# Fitting an antibody to a charged, polar surface

How does an antibody grip a protein whose surface is largely at home in water? Charged and polar side chains already have partners in the solvent, and a binder must offer something at least as good for each one it buries. That is the problem posed by our target, a Rho termination factor N-terminal domain-containing protein from Clostridium, which is rich in glutamate, lysine and asparagine.

The target: MIKLENMNVQKIVSTEEQAEKLVSLGFKIVEEKTENNDVENFNQEELMNMTMDQLKNICKDNNLEGYSKLGKDELINFIISNFRK

The starting antibody Fv: VH: DVQLQESGPSLVKPSQTLSLTCSVTGDSVSRLIWSWIRKFPGNRLEYMGYVSRTLPPEYNPSLKSRISITRDTSKNQYYLDLNSVTTEDTATYYCANLYYGYWGQGTLVTVSA VL: DIVLTQSPATLSVTPGNSVSLSCRASQSIEDHLHWYQQKSHESPRLLIKYTSKLMSGIPSRFRGRGRGTRFRLSINSVETEDFGMYFCQQDYTTPQTFGGGTKLEIK

Predicted complex (target, then binder):
Amino acid sequence: MIKLENMNVQKIVSTEEQAEKLVSLGFKIVEEKTENNDVENFNQEELMNMTMDQLKNICKDNNLEGYSKLGKDELINFIISNFRK
Amino acid sequence: DVQLQESGPSLVKPSQTLSLTCSVTGDSVSRLIWSWIRKFPGNRLEYMGYVSRTLPPEYNPSLKSRISITRDTSKNQYYLDLNSVTTEDTATYYCANLYYGYWGQGTLVTVSA
Amino acid sequence: DIVLTQSPATLSVTPGNSVSLSCRASQSIEDHLHWYQQKSHESPRLLIKYTSKLMSGIPSRFRGRGRGTRFRLSINSVETEDFGMYFCQQDYTTPQTFGGGTKLEIK
């Protein structure tokens, strides 16, 4: 995930291509503090607000397997564990 | 406690852009998914779309070419822009987080010549 | 889009009696069905998440059941404060959708 900002407006995108488009529109990539735990991962609260097809699309887009029969809570935990840093 | 408050015009002319603001207190606009929902005369509710920190906004396909939902982290606000309105867009507009059940009080917007 | 069909459109009841409201989904939404109450001049109030999980502060006389395409909200011993509109909502498939509502009114 790449975080960008222009003045007080923030955008987050998942690919460098999307980020490059926003940079061409005047957004700047935000550097984060160096920590053992990165803050750019999905958080549980955002995932809890998504539909099941959105959650499954996250898995599909990231080539994860073994998620198709998971319920929402299990699917969220599966996503979080596969994106932890 | 989390509170949401809609603000904006109550009357918009056809073909103009309807622009609304939701002010959020008690939580960060960057932490949750924040939505707009509208209620038409006759009590029909329509989910319009959301904005979040990590995902692109997602809009109801019925509104896709006309709707934009954005956020401003420094003001802890998020916004609805609905272009090219017609009288059929007359409704009460709510900002909300549907997962926790946080809703604003709603604001009636009338689209009339 | 998933269509949620609520029945009946209006339900008249004397306080103290029990009622049951239906919500039917046009395709399976597993247990991703949520219930709202909306009284006149108020915002919707979330009663139940995931078919049967009662939200904090909601009286235990409210109860939800169902799975797949058929869901019910029951209110045991209706109180005068319970009159108003009731909506079901799904967040299983995008876009999220609401039912047409059931009006609960005094008999």

All structures and binding outcomes here are computed, not measured. Numbering runs sequentially along each chain. Binder residues carry HC or LC, for heavy or light chain, and unprefixed residues belong to the target. Each mutant is built on the best design so far, the reference, and compared with it.

## The loops of the two chains

The starting design has no reliably modelled position on the target, so we cannot say what its residues touch. Can a mutant with HC T54→R in CDR-H2 and HC Y100→K in CDR-H3 out-bind it? No, the prediction is a tie. Positive charge might suit an acidic target, but these replacements alone yield no settled complex, and the reference stays.

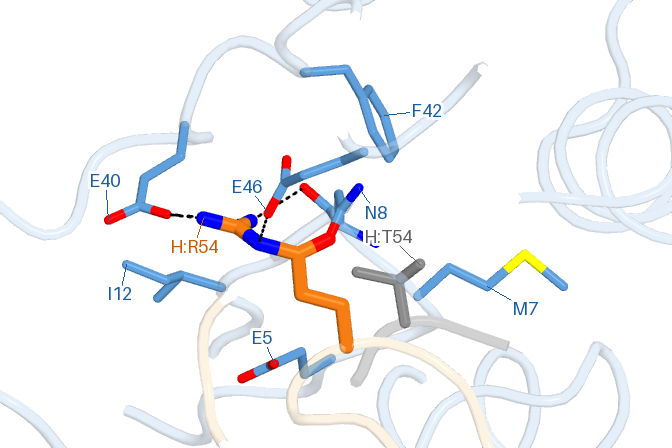
HC T54→R is shown with target residues including E40, F42 and E46, with the old side chain gray, the new one orange and the target blue. Only one of the repeated predictions is pictured each time, with dashes for its possible hydrogen bonds; the text follows the consensus of the predictions, so the two can differ.

Do HC L32→H in CDR-H1 and LC T94→R in CDR-L3, again with no known contacts to lose, affect binding? They seem to: predicted binding weakens. With no trustworthy placement before or after, we have no structural explanation, and we leave both behind.

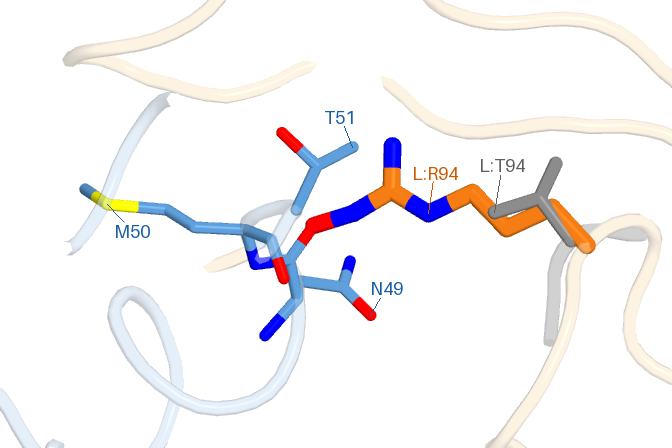
LC T94→R is overlaid beside target N49, M50 and T51.

Now combine HC T54→R and HC Y100→K with HC S30→N and LC H32→N, still on the unplaced starting design. Does that improve, impair or maintain binding? It likely improves it in the model, and all four enter the reference. A defined complex appears, in which HC R54 forms a salt bridge with E46, hydrogen-bonds to the D38 backbone and lies against F42, while HC K100 pairs with E45.

The charges complement the glutamates, yet the same pair achieved nothing alone. One or both asparagine replacements evidently matter, although HC N30 has no lasting contact and LC N32 only grazes K72.

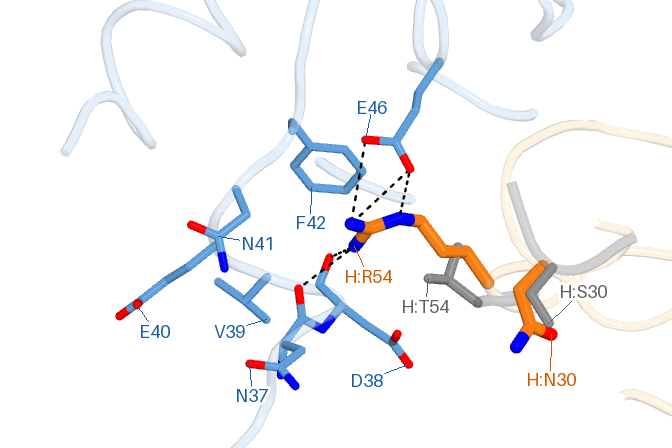
HC T54→R and HC S30→N are overlaid near target D38, F42 and E46.

In this complex HC Y50 hydrogen-bonds to Q54, HC L55 rests on M50 and Q54, and HC Y99 covers E45, M48 and N49, while HC R54 holds D38, F42 and E46. What would you expect from HC Y50→K, HC R54→K, HC L55→M and HC Y99→L together? They probably weaken binding greatly, the model says, and no dependable complex remains. Lysine keeps arginine's charge but lacks its flat, hydrogen-bonding guanidinium group. That may contribute, but with four contacting residues changed we cannot assign blame. We keep the reference.

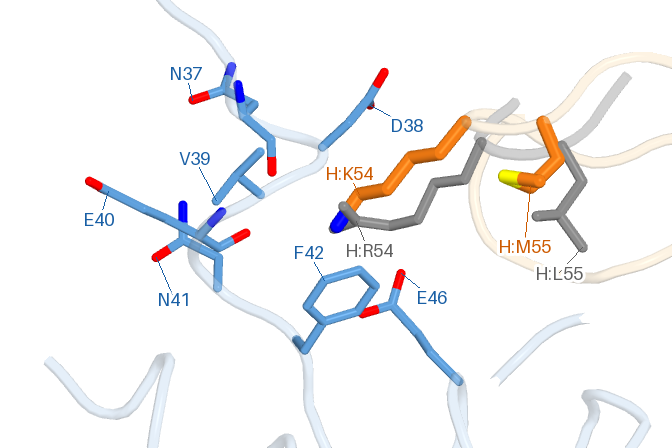
HC R54→K and HC L55→M are overlaid near target D38, F42 and E46.

Neither HC R53 nor LC P95 keeps up any contact with the target. Where should a mutant with HC R53→G and LC P95→I rank? Far above the reference in predicted binding, so both are carried forward. HC G53 only brushes E35, and LC I95 stays out of contact.

The changes come elsewhere. LC Y50 now packs against and hydrogen-bonds to K72, and LC Y92 gains a backbone hydrogen bond with D53, while HC Y99 leaves E45 and LC T93 eases off D53. Adding a glycine and removing a proline both alter backbone freedom, so the loops may be seating themselves differently.

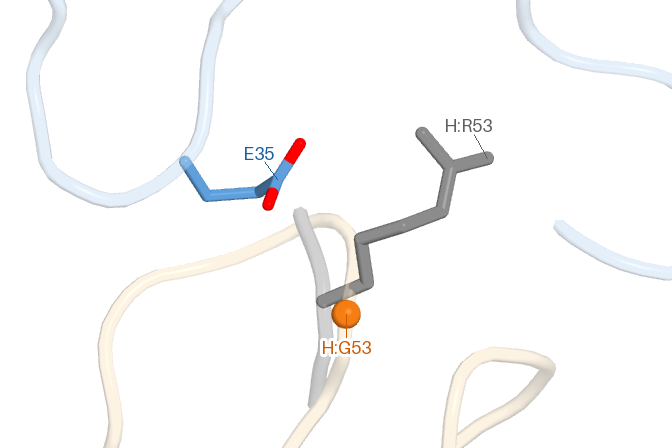
HC R53→G is overlaid next to target E35.

## The stretch from E45 to K56, and K72

LC Y92 makes backbone hydrogen bonds with M52 and D53, packs against M52 and hydrogen-bonds to K56, while LC T94 leans on Q54. Can a mutant with LC Y92→F and LC T94→Y out-bind the reference? No, it is predicted to fall far short, and we drop it.

LC F92 keeps the backbone bonds and packing but, having no hydroxyl, loses K56. LC Y94 spreads over D53, Q54 and N57, with hydrogen bonds to D53 and N57, and HC Y50 now packs against Q54. Meanwhile HC I33 loses its backbone bond to N49. The new contacts apparently do not repay the lost ones.

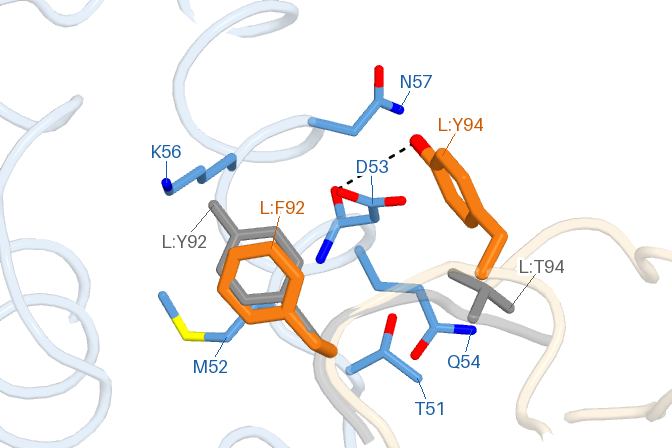
LC Y92→F and LC T94→Y are shown with target M52, D53, Q54, K56 and N57.

HC Y50 hydrogen-bonds to Q54, and HC N97 to N49. Do HC Y50→N and HC N97→V affect binding? They seem to: computed binding weakens sharply, and the antibody no longer finds a definite position. Asparagine may be too short to replace tyrosine, and valine's side chain cannot hydrogen-bond. Either could leave a target amide without a partner. The reference stands.

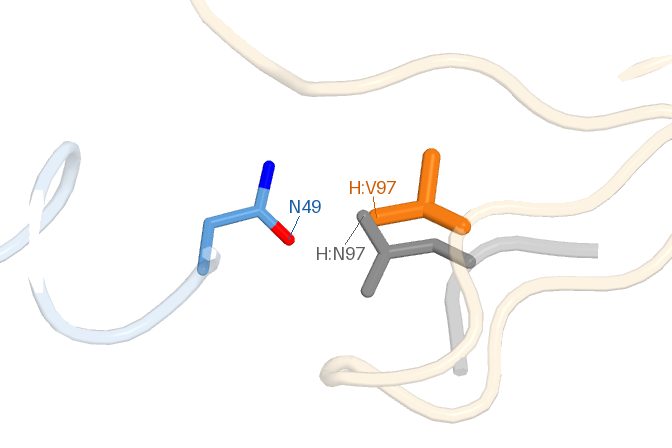
HC N97→V is shown beside target N49.

HC L32 sits against E45 and N49, whereas HC E58 has no stable contact. Do HC L32→R and HC E58→L improve, impair or maintain binding? They likely impair it severely, with no reliable complex predicted, so neither is kept. Arginine near a glutamate sounds attractive, but leucine's compact shape may matter more here. The loss of HC E58 could also be responsible.

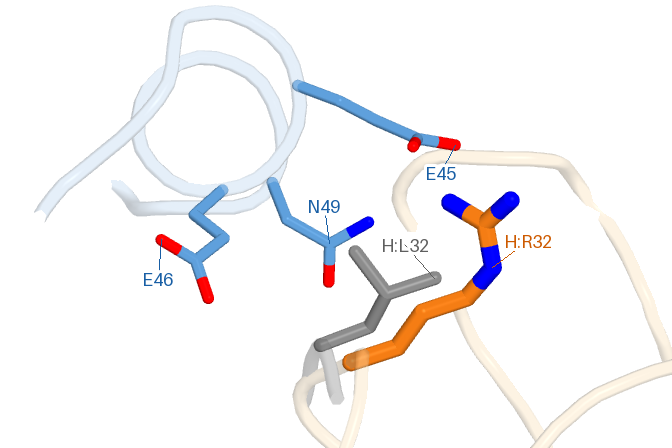
HC L32→R is overlaid among target E45, E46 and N49.

LC N32 just skims M52 and K72, and LC K53 has no persistent contact. What, if anything, would LC N32→S and LC K53→S do? They probably weaken binding, by the model's estimate, and we set them aside. LC S32 still skims M52 but no longer reaches K72, and LC S53 remains out of contact. So small a difference hardly explains the result.

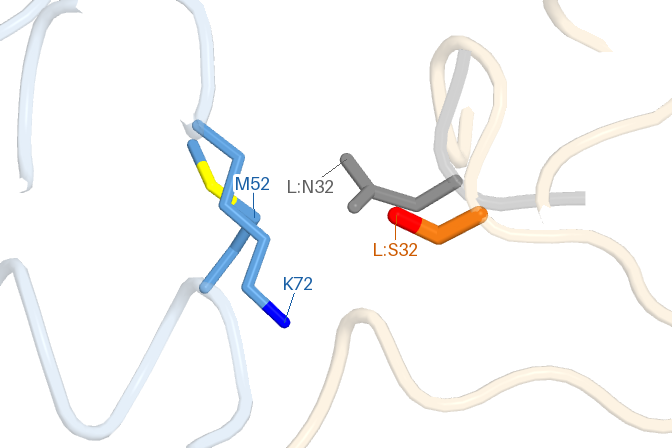
LC N32→S is shown with target M52 and K72.

Return to HC L32, against E45 and N49, and LC N32, at the edge of M52 and K72. How should HC L32→F with LC N32→D rank? Far below the reference in predicted binding, and it is discarded. The model cannot place this mutant with confidence. The ring may crowd the helix, or the new carboxylate may pay too much to shed its water, even with K72 nearby.

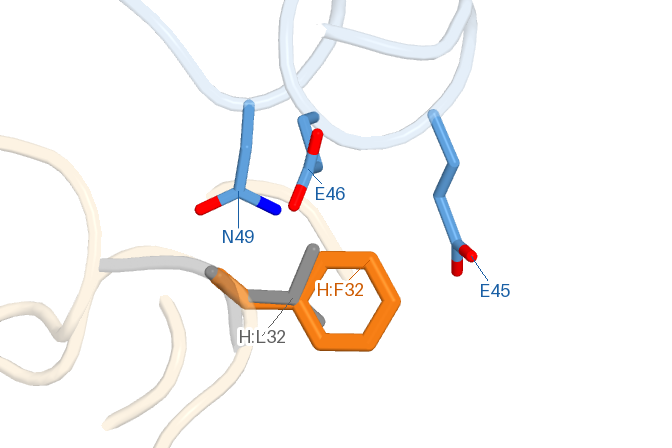
HC L32→F is overlaid among target E45, E46 and N49.

## N49, M50 and their neighbours

HC Y99 now lies against M48 and N49, while LC I29 makes no steady contribution to the contact surface. Can a mutant with HC Y99→A and LC I29→V out-bind the reference? Yes, it is predicted to, and it becomes the new reference. HC A99 retains N49, LC V29 makes no lasting contact, and HC L32 gains packing against E46. Removing the ring perhaps lets the heavy chain settle against the helix, though we cannot separate that from the valine's effect.

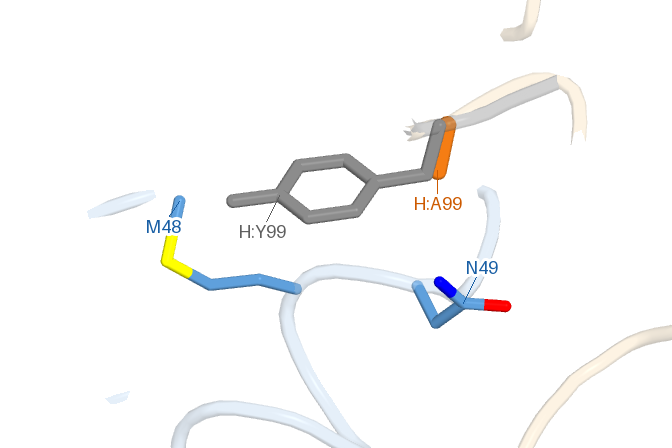
HC Y99→A is overlaid beside target M48 and N49.

HC L55 rests on M50 and Q54, and LC T93 lightly touches T51 and D53. Do HC L55→Y and LC T93→R affect binding? They seem to: modelled binding weakens greatly, and we keep neither. LC R93 forms a salt bridge with D53, and LC T94 gains a hydrogen bond to T51, but HC Y55 holds only M50. An exposed salt bridge may be worth little, and either the hydroxyl or the bulky arginine could disturb the fit.

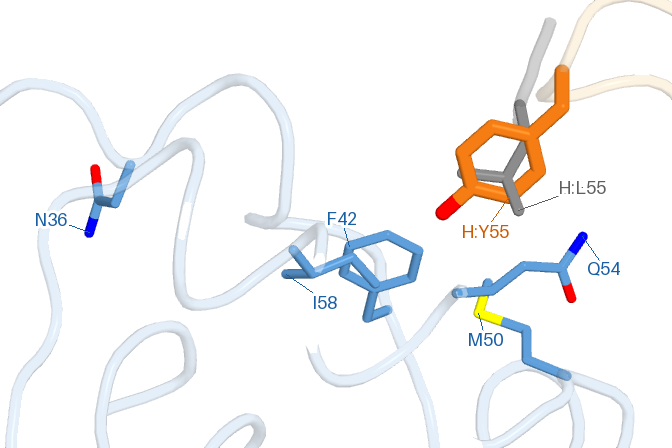
HC L55→Y is shown with target F42, M50, Q54 and I58.

HC N97 hydrogen-bonds to N49, and LC N32 grazes M52 and K72. Do HC N97→R and LC N32→Y improve, impair or maintain binding? They likely impair it badly, for the prediction loses any settled arrangement. Both side chains grow considerably, so crowding is plausible, as is the loss of a well-matched partner for N49. The reference is unchanged.

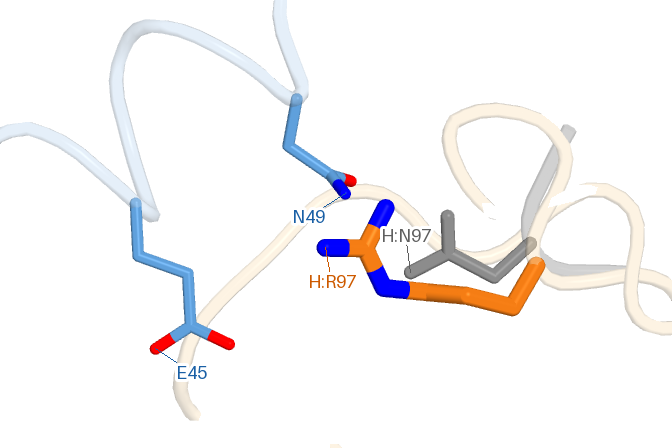
HC N97→R is overlaid near target E45 and N49.

With HC L55 on M50 and Q54, and HC A99 on N49, what would you expect from HC L55→F and HC A99→G? Probably nothing: predicted binding is about the same, and the reference stays. HC F55 keeps both partners and adds I58, HC G99 barely reaches N49, and LC T94 hydrogen-bonds to T51. Gains and losses may cancel. A ring can evidently fit at HC 55, so size alone is unlikely to explain the tyrosine mutant.

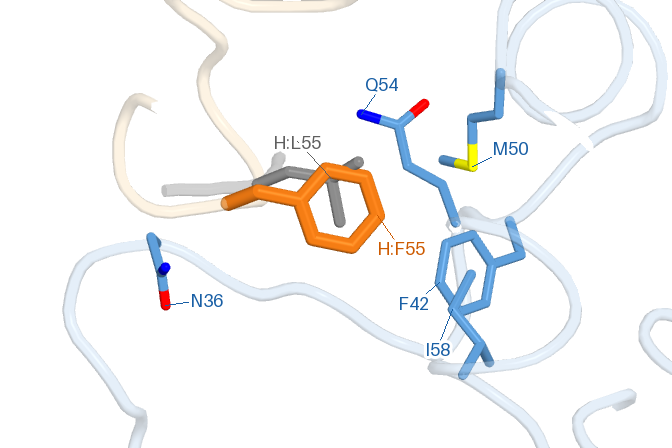
HC L55→F is shown with target F42, M50, Q54 and I58.

## CDR-H1, CDR-H2 and the CDR-L3 backbone

HC L32 packs against E45, E46 and N49. LC Y92 lies on M52, with backbone bonds to M52 and D53 and a hydrogen bond to K56. Where should HC L32→G with LC Y92→L rank? Far below the reference, by prediction, so we drop it.

The antibody shifts, and HC G32 loses contact. HC R31 loses its salt bridge with E45, and HC I33 its bond to N49. LC L92 keeps the M52 packing and the D53 bond, but gives up K56 and the M52 backbone. A new bond from LC T94 to T51, and relief of the repulsion between HC D27 and E45, seem poor compensation for loosening both chains.

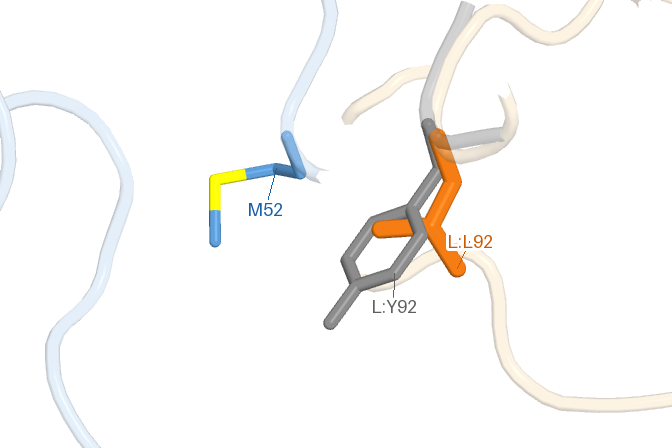
LC Y92→L is overlaid beside target M52.

HC P56 has no enduring contact, and LC D91 hydrogen-bonds to M52, backbone to backbone. Can a mutant with HC P56→K and LC D91→S out-bind the reference? No, it ties in the prediction, and the reference stays. HC K56 finds no steady partner, HC L55 picks up I58, and LC S91 keeps the bond to M52, presumably because that bond needs no particular side chain.

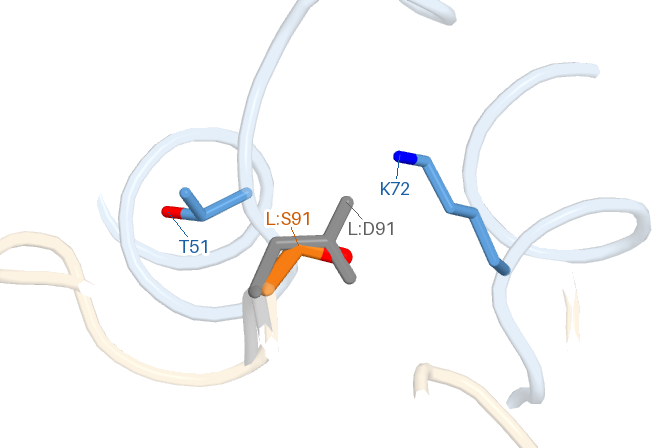
LC D91→S is shown with target T51 and K72.

## The whole interface

The best design carries HC S30→N, HC R53→G, HC T54→R, HC Y99→A and HC Y100→K, with LC I29→V, LC H32→N and LC P95→I. It has a confidently modelled interface and is predicted to bind far better than the start.

Its sequence: VH: DVQLQESGPSLVKPSQTLSLTCSVTGDSVNRLIWSWIRKFPGNRLEYMGYVSGRLPPEYNPSLKSRISITRDTSKNQYYLDLNSVTTEDTATYYCANLAKGYWGQGTLVTVSA VL: DIVLTQSPATLSVTPGNSVSLSCRASQSVEDNLHWYQQKSHESPRLLIKYTSKLMSGIPSRFRGRGRGTRFRLSINSVETEDFGMYFCQQDYTTIQTFGGGTKLEIK

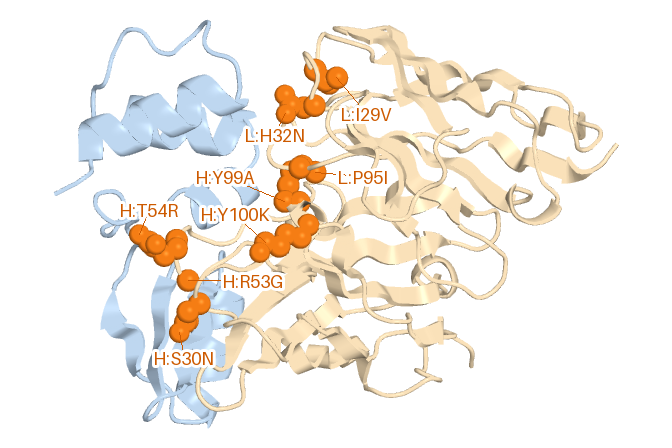
The final complex shows the target in pale blue and the binder in pale orange, with side chains that differ from the start as orange spheres.

So what does this target want? Because replacements always came in groups, each preference is an inference. The predictions favor positive side chains at the acidic helix, with HC R31 and HC K100 meeting E45, and HC R54 meeting E46 while also engaging D38 and F42. Around N49 they favor a close fit: leucine at HC 32, a backbone bond from HC I33, asparagine at HC 97 and a small residue at HC 99. M50 suits a nonpolar leucine or phenylalanine at HC 55.

Tyrosines supply reach and hydrogen bonds, from HC 50 to Q54, from LC 50 to K72 and from LC 92 to K56. The backbone of LC 91 and LC 92 fastens onto M52 and D53. The favored designs also keep asparagine at LC 32 and pair HC G53 with LC I95, despite little direct contact.

The predictions argue against resizing HC L32, exchanging HC N97, removing the hydroxyl of LC Y92, or putting bulky residues at LC 93 and LC 94. They also warn against trusting a new salt bridge or a larger contact patch when it comes at the cost of the existing fit.